# A nanobody against a DUF5666 domain-containing protein

The surface this nanobody covers on its target, a DUF5666 domain-containing protein from Pseudomonadota, spans helices, strands and loops. It mixes aromatic and other nonpolar side chains with several arginines and a few acidic residues.

Target sequence: MPTRSIRSLLAPRSLASTLVCLALASVAWAHHGWSSYDANKVMKFDAELAQVRYRNPHAEVEVDYGGKRWLVILAPIRRMESRGLPSDALEVGKTVTIEGYPRSDGTAELRAERITVDGKTIELR

Starting nanobody: QVQLQESGGGLVQAGGSLRLSCKASGITISRYEVTWYRQAPGKERELVALIDPDGSINTVDSVKGRFTISRDNVQNTVYLEMNNLKPEDTAVYYCNAKTPNDEDDYWGQGTQVTVSS

Numbering is sequential along each chain and follows no antibody scheme. All structures and outcomes here are computed, and none has been checked by experiment. Each variant is built on, and compared with, the current lead, the best design so far.

## CDR3 and the target's helical arginines

Q: What does D to W at position 105 do?

A: It ranks worse. Binder D105 forms salt bridges with target R79 and R83, which a neutral tryptophan cannot make. The variant has no reliable modelled placement, so the cause is uncertain.

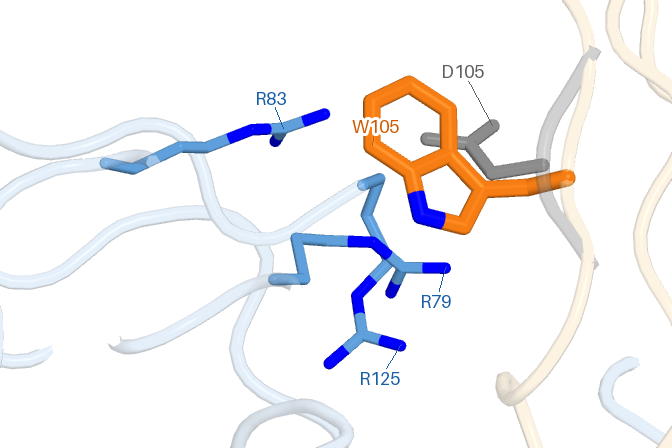
D to W at position 105, overlaid on the earlier pose, with the old side chain gray, the new one orange, and target R79, R83 and R125 blue. The close-ups each come from a single predicted structure, whose polar contacts are dashed; the description keeps to bonds found in a majority of the models.

Q: How does K to E at position 98 fare?

A: It is a predicted gain and becomes the current lead. Binder K98 lies against target R125, positive beside positive. Glutamate instead forms a salt bridge with target R79 and a hydrogen bond to target W34. The better charge match seems to outweigh losses elsewhere, including salt bridges from binder E33 and D102.

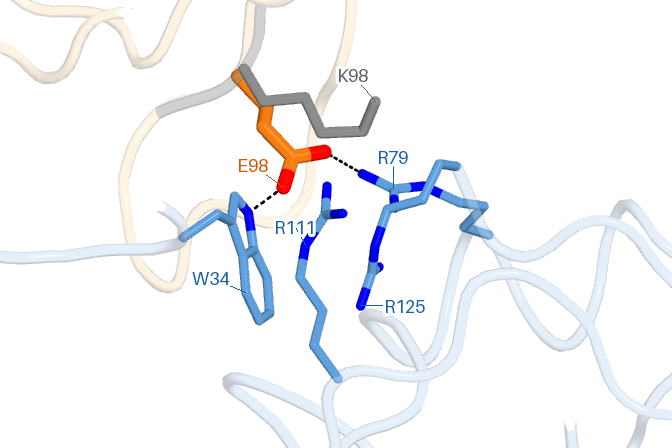
K to E at position 98, with target W34, R79, R111 and R125.

Q: What follows from E to P at position 103?

A: The mutation is predicted to boost binding and is kept. Binder E103 hydrogen-bonds to target N56 and, through its backbone, to target R78. Proline rests against R78, and the backbone bond moves to target R79. Its rigid ring may steady CDR3 in a useful shape, and binder E98 gains a salt bridge with target R111.

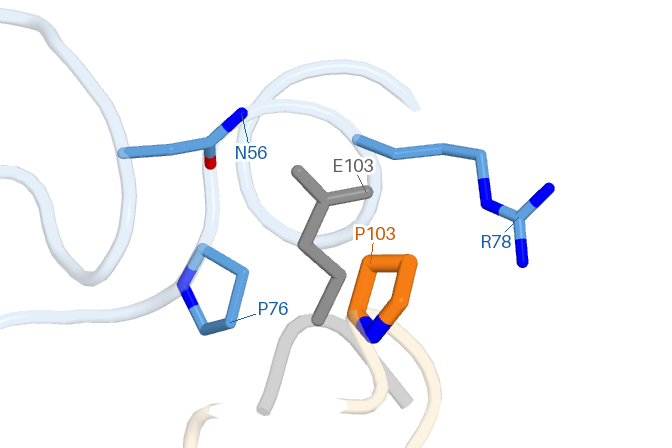
E to P at position 103, with target N56, P76 and R78.

## The CDR loops around target W34 and the nearby arginines

Q: What about E to W at position 33, N to Q at 96 and D to E at 104?

A: Together they give a predicted loss. In CDR1, binder W33 still touches target G33 and W34 but lacks the glutamate's salt bridge to target R111. Binder E104 loses the aspartate's bridge to target R78, while position 96 only grazes target R125 either way. The missing charge pairs are a plausible cause.

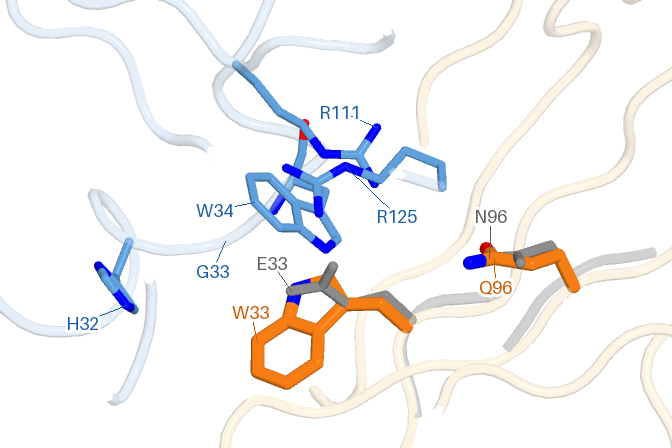
E to W at position 33 and N to Q at 96, with target G33, W34, R111 and R125.

Q: How do D to F at position 52, P to W at 103 and D to E at 104 compare?

A: The variant ranks far worse. In CDR2, binder D52 hydrogen-bonds to target S35 and the backbone of target W34 and S35; phenylalanine touches both residues but cannot form those bonds. Binder E104 again lacks the bridge to target R78. Binder W103 reaches target H58, I73, A75 and P76, apparently without offsetting the polar losses.

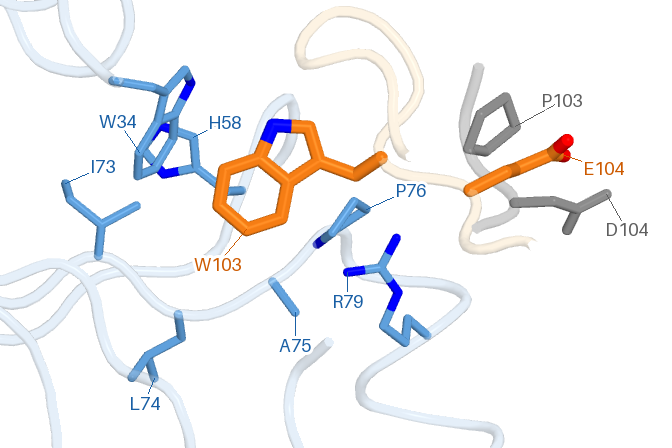
P to W at position 103 and D to E at 104, with the old binder overlaid on the new pose near target H58, I73, P76 and R79.

Q: What comes of I to L at position 29, N to D at 101 and D to S at 105?

A: This is a better predicted binder, and all three mutations carry forward. Binder S105 trades salt bridges with target R79 and R83 for hydrogen bonds to R83 and the backbone of target R125. Binder positions 29 and 101 make no consistent contact before or after. A small polar residue may fit well at 105, though its effect is not isolated.

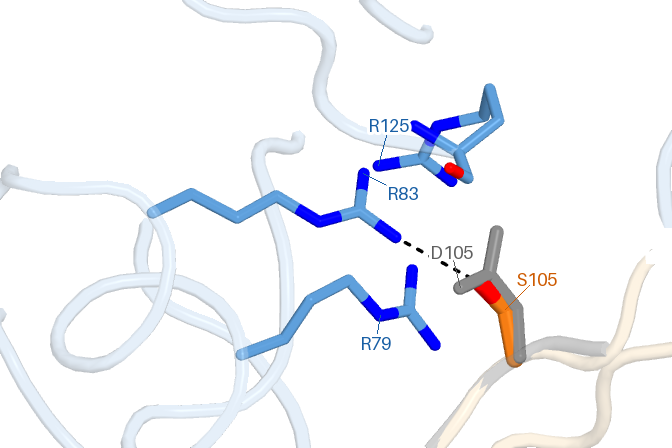
D to S at position 105, with target R79, R83 and R125.

Q: What happens with L to E at position 50, I to V at 57 and D to E at 102?

A: The set is computed to be unfavorable. Binder L50 sits against target W34 and S35, whereas glutamate hardly reaches them. Binder positions 57 and 102 have little contact in either form. Losing nonpolar cover beside the tryptophan is the likeliest explanation.

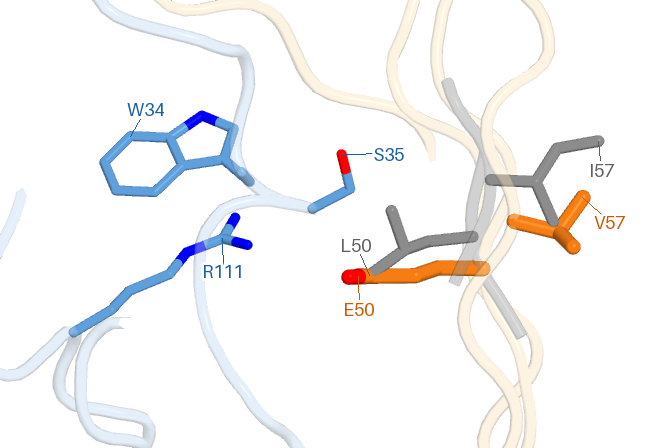
L to E at position 50 and I to V at 57, with target W34, S35 and R111.

Q: Where do N to I at position 58, E to Y at 98 and D to S at 104 leave the design?

A: They bring a large predicted loss. Binder E98 bonds to target W34 and pairs with target R79, R111 and R125; tyrosine merely leans on R111. Binder S104 lacks the bridge to target R78, and binder I58 swaps a hydrogen bond to the target Y37 backbone for contact with target S35. Removing two acids from this basic surface probably matters most.

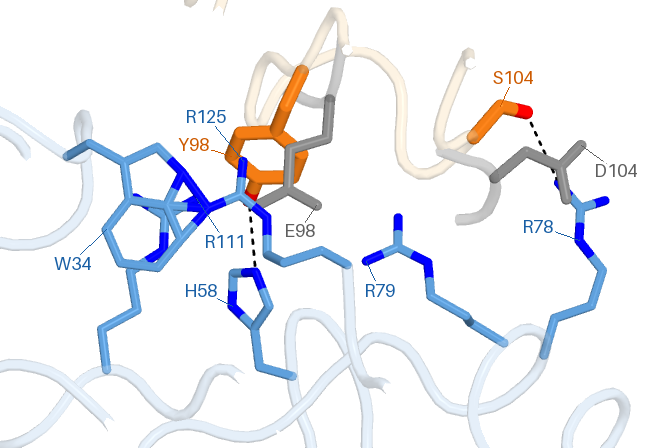
E to Y at position 98 and D to S at 104, with target W34, R78, R79, R111 and R125.

Q: What is the effect of T to W at position 35, D to I at 102 and S to D at 105?

A: The result is a much poorer predicted binder. In the current lead, binder T35 and D102 only brush target W34 and R79, respectively, while binder S105 bonds to target R83 and R125. Tryptophan might crowd the interface, but the variant cannot be placed reliably, so its contacts offer no explanation.

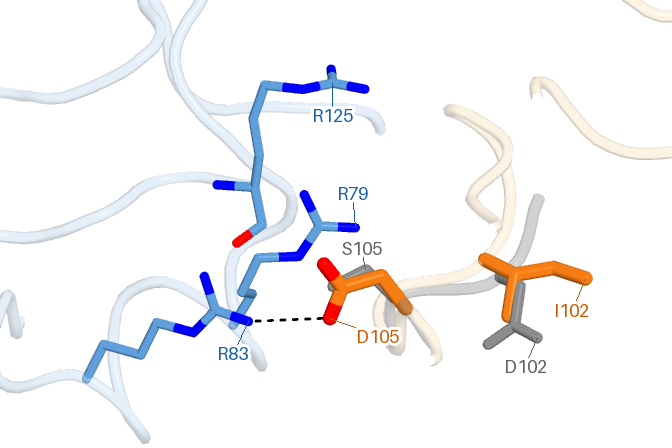
S to D at position 105 and D to I at 102, with target R79, R83 and R125.

## The CDR3 tip and the edge of CDR2

Q: How do N to L at position 58, P to I at 100 and D to F at 102 fare?

A: The variant ranks better and becomes the current lead. Binder P100 scarcely meets target P57, but isoleucine nestles against target W34, H58 and I73. Binder L58 exchanges the bond to target Y37 for contact with target S35, binder F102 bonds to target R79 through its backbone, and binder S105 loses its bond to target R83. Nonpolar packing at 100 could explain the gain, but no variant tests it alone.

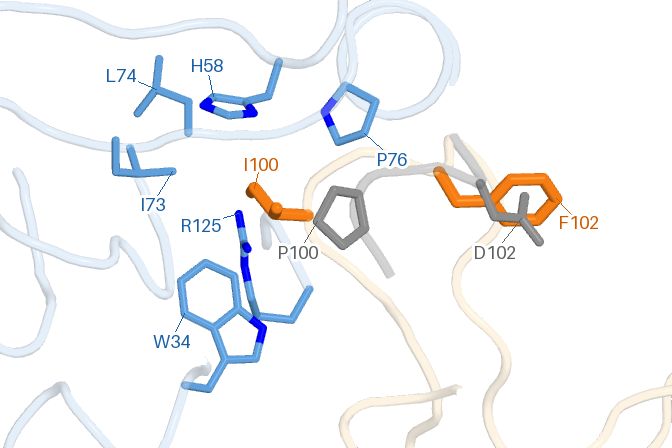
P to I at position 100 and D to F at 102, with target W34, H58, I73 and P76.

Q: What does D to Q at position 104 do?

A: Predicted binding is essentially unchanged, so aspartate stays. Binder D104 no longer pairs with target R78 in the current lead, and either side chain only skims target R79. That may be why the charge is dispensable here.

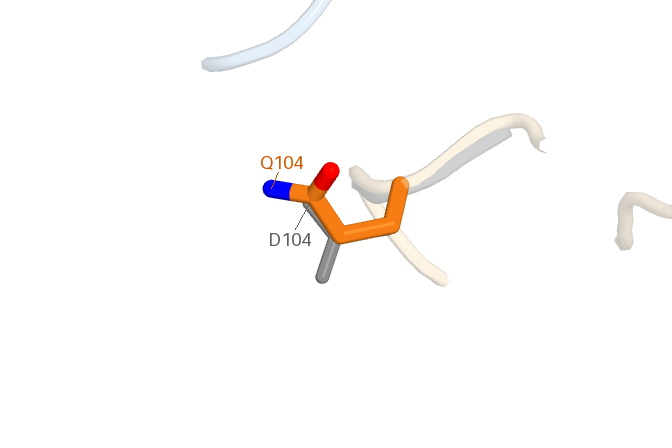
D to Q at position 104, with no target residue near enough to draw.

Q: What about I to L at position 57, L to V at 58 and D to Y at 101?

A: They are predicted to diminish binding. Binder position 57 remains peripheral, 58 still touches target S35, and 101 still touches target P57. Elsewhere, binder D52 loses its bond to the target W34 backbone and binder E98 its bridge to target R125, which now bonds to binder T35 and Y37. The cost may therefore be indirect.

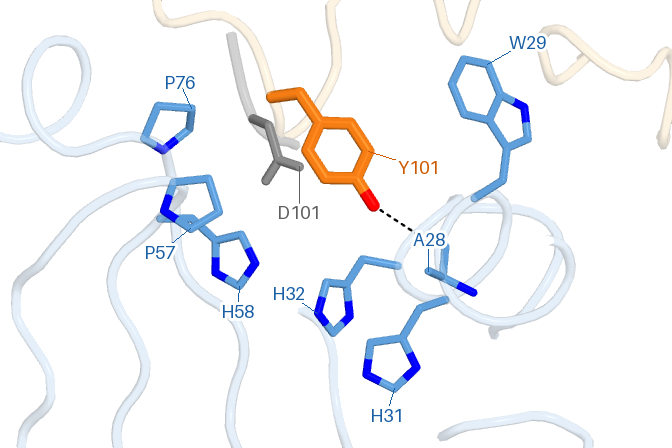
D to Y at position 101, with target H31, P57, H58 and P76.

Q: How does D to L at position 101 compare?

A: It ranks about level and is not adopted. Contact shifts from target P57 to target H31, suggesting that this binder position does not need a charge.

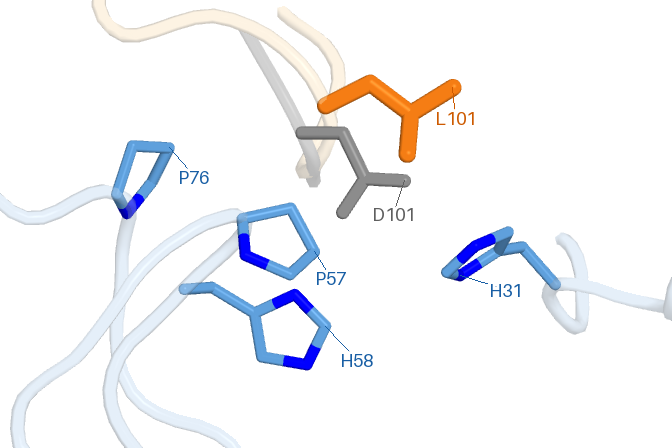
D to L at position 101, with target H31, P57, H58 and P76.

## CDR2 beside target S35

Q: What happens with L to F at position 58?

A: The predicted loss is large. Binder L58 lies against target S35, while the phenylalanine variant has no dependable modelled position. A rigid ring may be too bulky here.

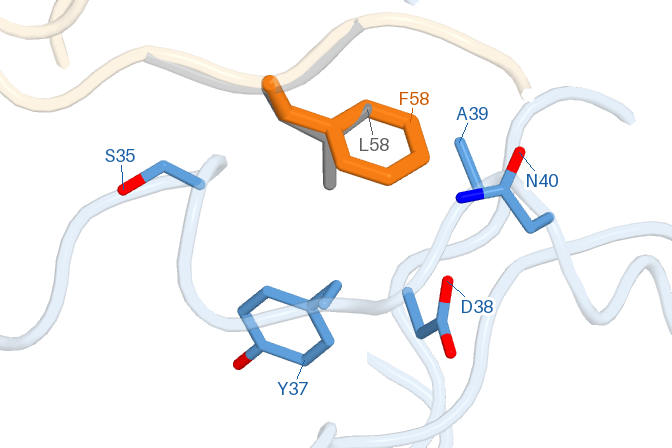
L to F at position 58, overlaid on the earlier pose beside target S35, Y37 and N40.

Q: What does L to W at position 58 do?

A: It is computed to be strongly unfavorable. Replacing the leucine beside target S35 again leaves no trustworthy complex. The two aromatic results suggest limited room, although neither demonstrates a clash.

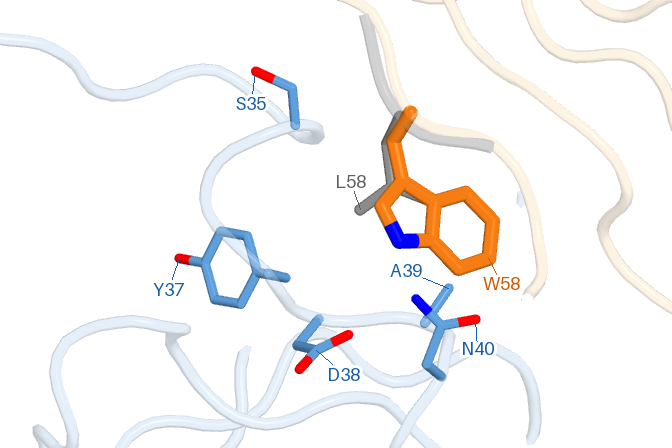
L to W at position 58, overlaid on the earlier pose beside target S35, Y37 and N40.

## The whole interface

The best design ranks far better than the start and has a confidently predicted interface. It carries I to L at position 29, N to L at 58, K to E at 98, P to I at 100, N to D at 101, D to F at 102, E to P at 103 and D to S at 105.

Final sequence: QVQLQESGGGLVQAGGSLRLSCKASGITLSRYEVTWYRQAPGKERELVALIDPDGSILTVDSVKGRFTISRDNVQNTVYLEMNNLKPEDTAVYYCNAETIDFPDSYWGQGTQVTVSS

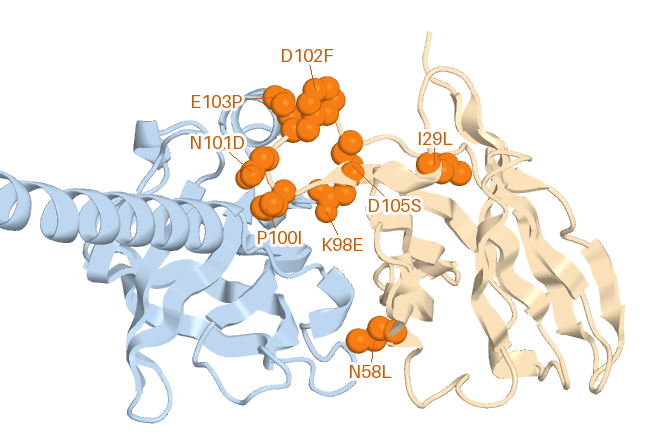
The final complex, with the target pale blue, the binder pale orange and the mutated side chains as orange spheres.

The predictions most clearly favor glutamate at binder position 98, among target W34, R79 and R125, and proline at 103, against target P76 and R78. Combined mutations also support an aliphatic residue at binder position 100 and a small polar one at 105. Around target W34 and S35, they favor keeping binder E33 and D52 for polar bonds and L50 for packing.

The framework adds modelled contacts that no variant tests: binder Y37 with target R111 and E113, binder E44 and R45 with target R114, binder L47 with target A39 and Y101, binder D61 with target N40, and binder W107 with target R125.

Binder positions 101 and 104 tolerate the neutral residues tried singly. The predictions argue against aromatic rings at 58, tryptophan at 105 and, less certainly, tryptophan at 35 or removal of the acids at 33, 52 and 98.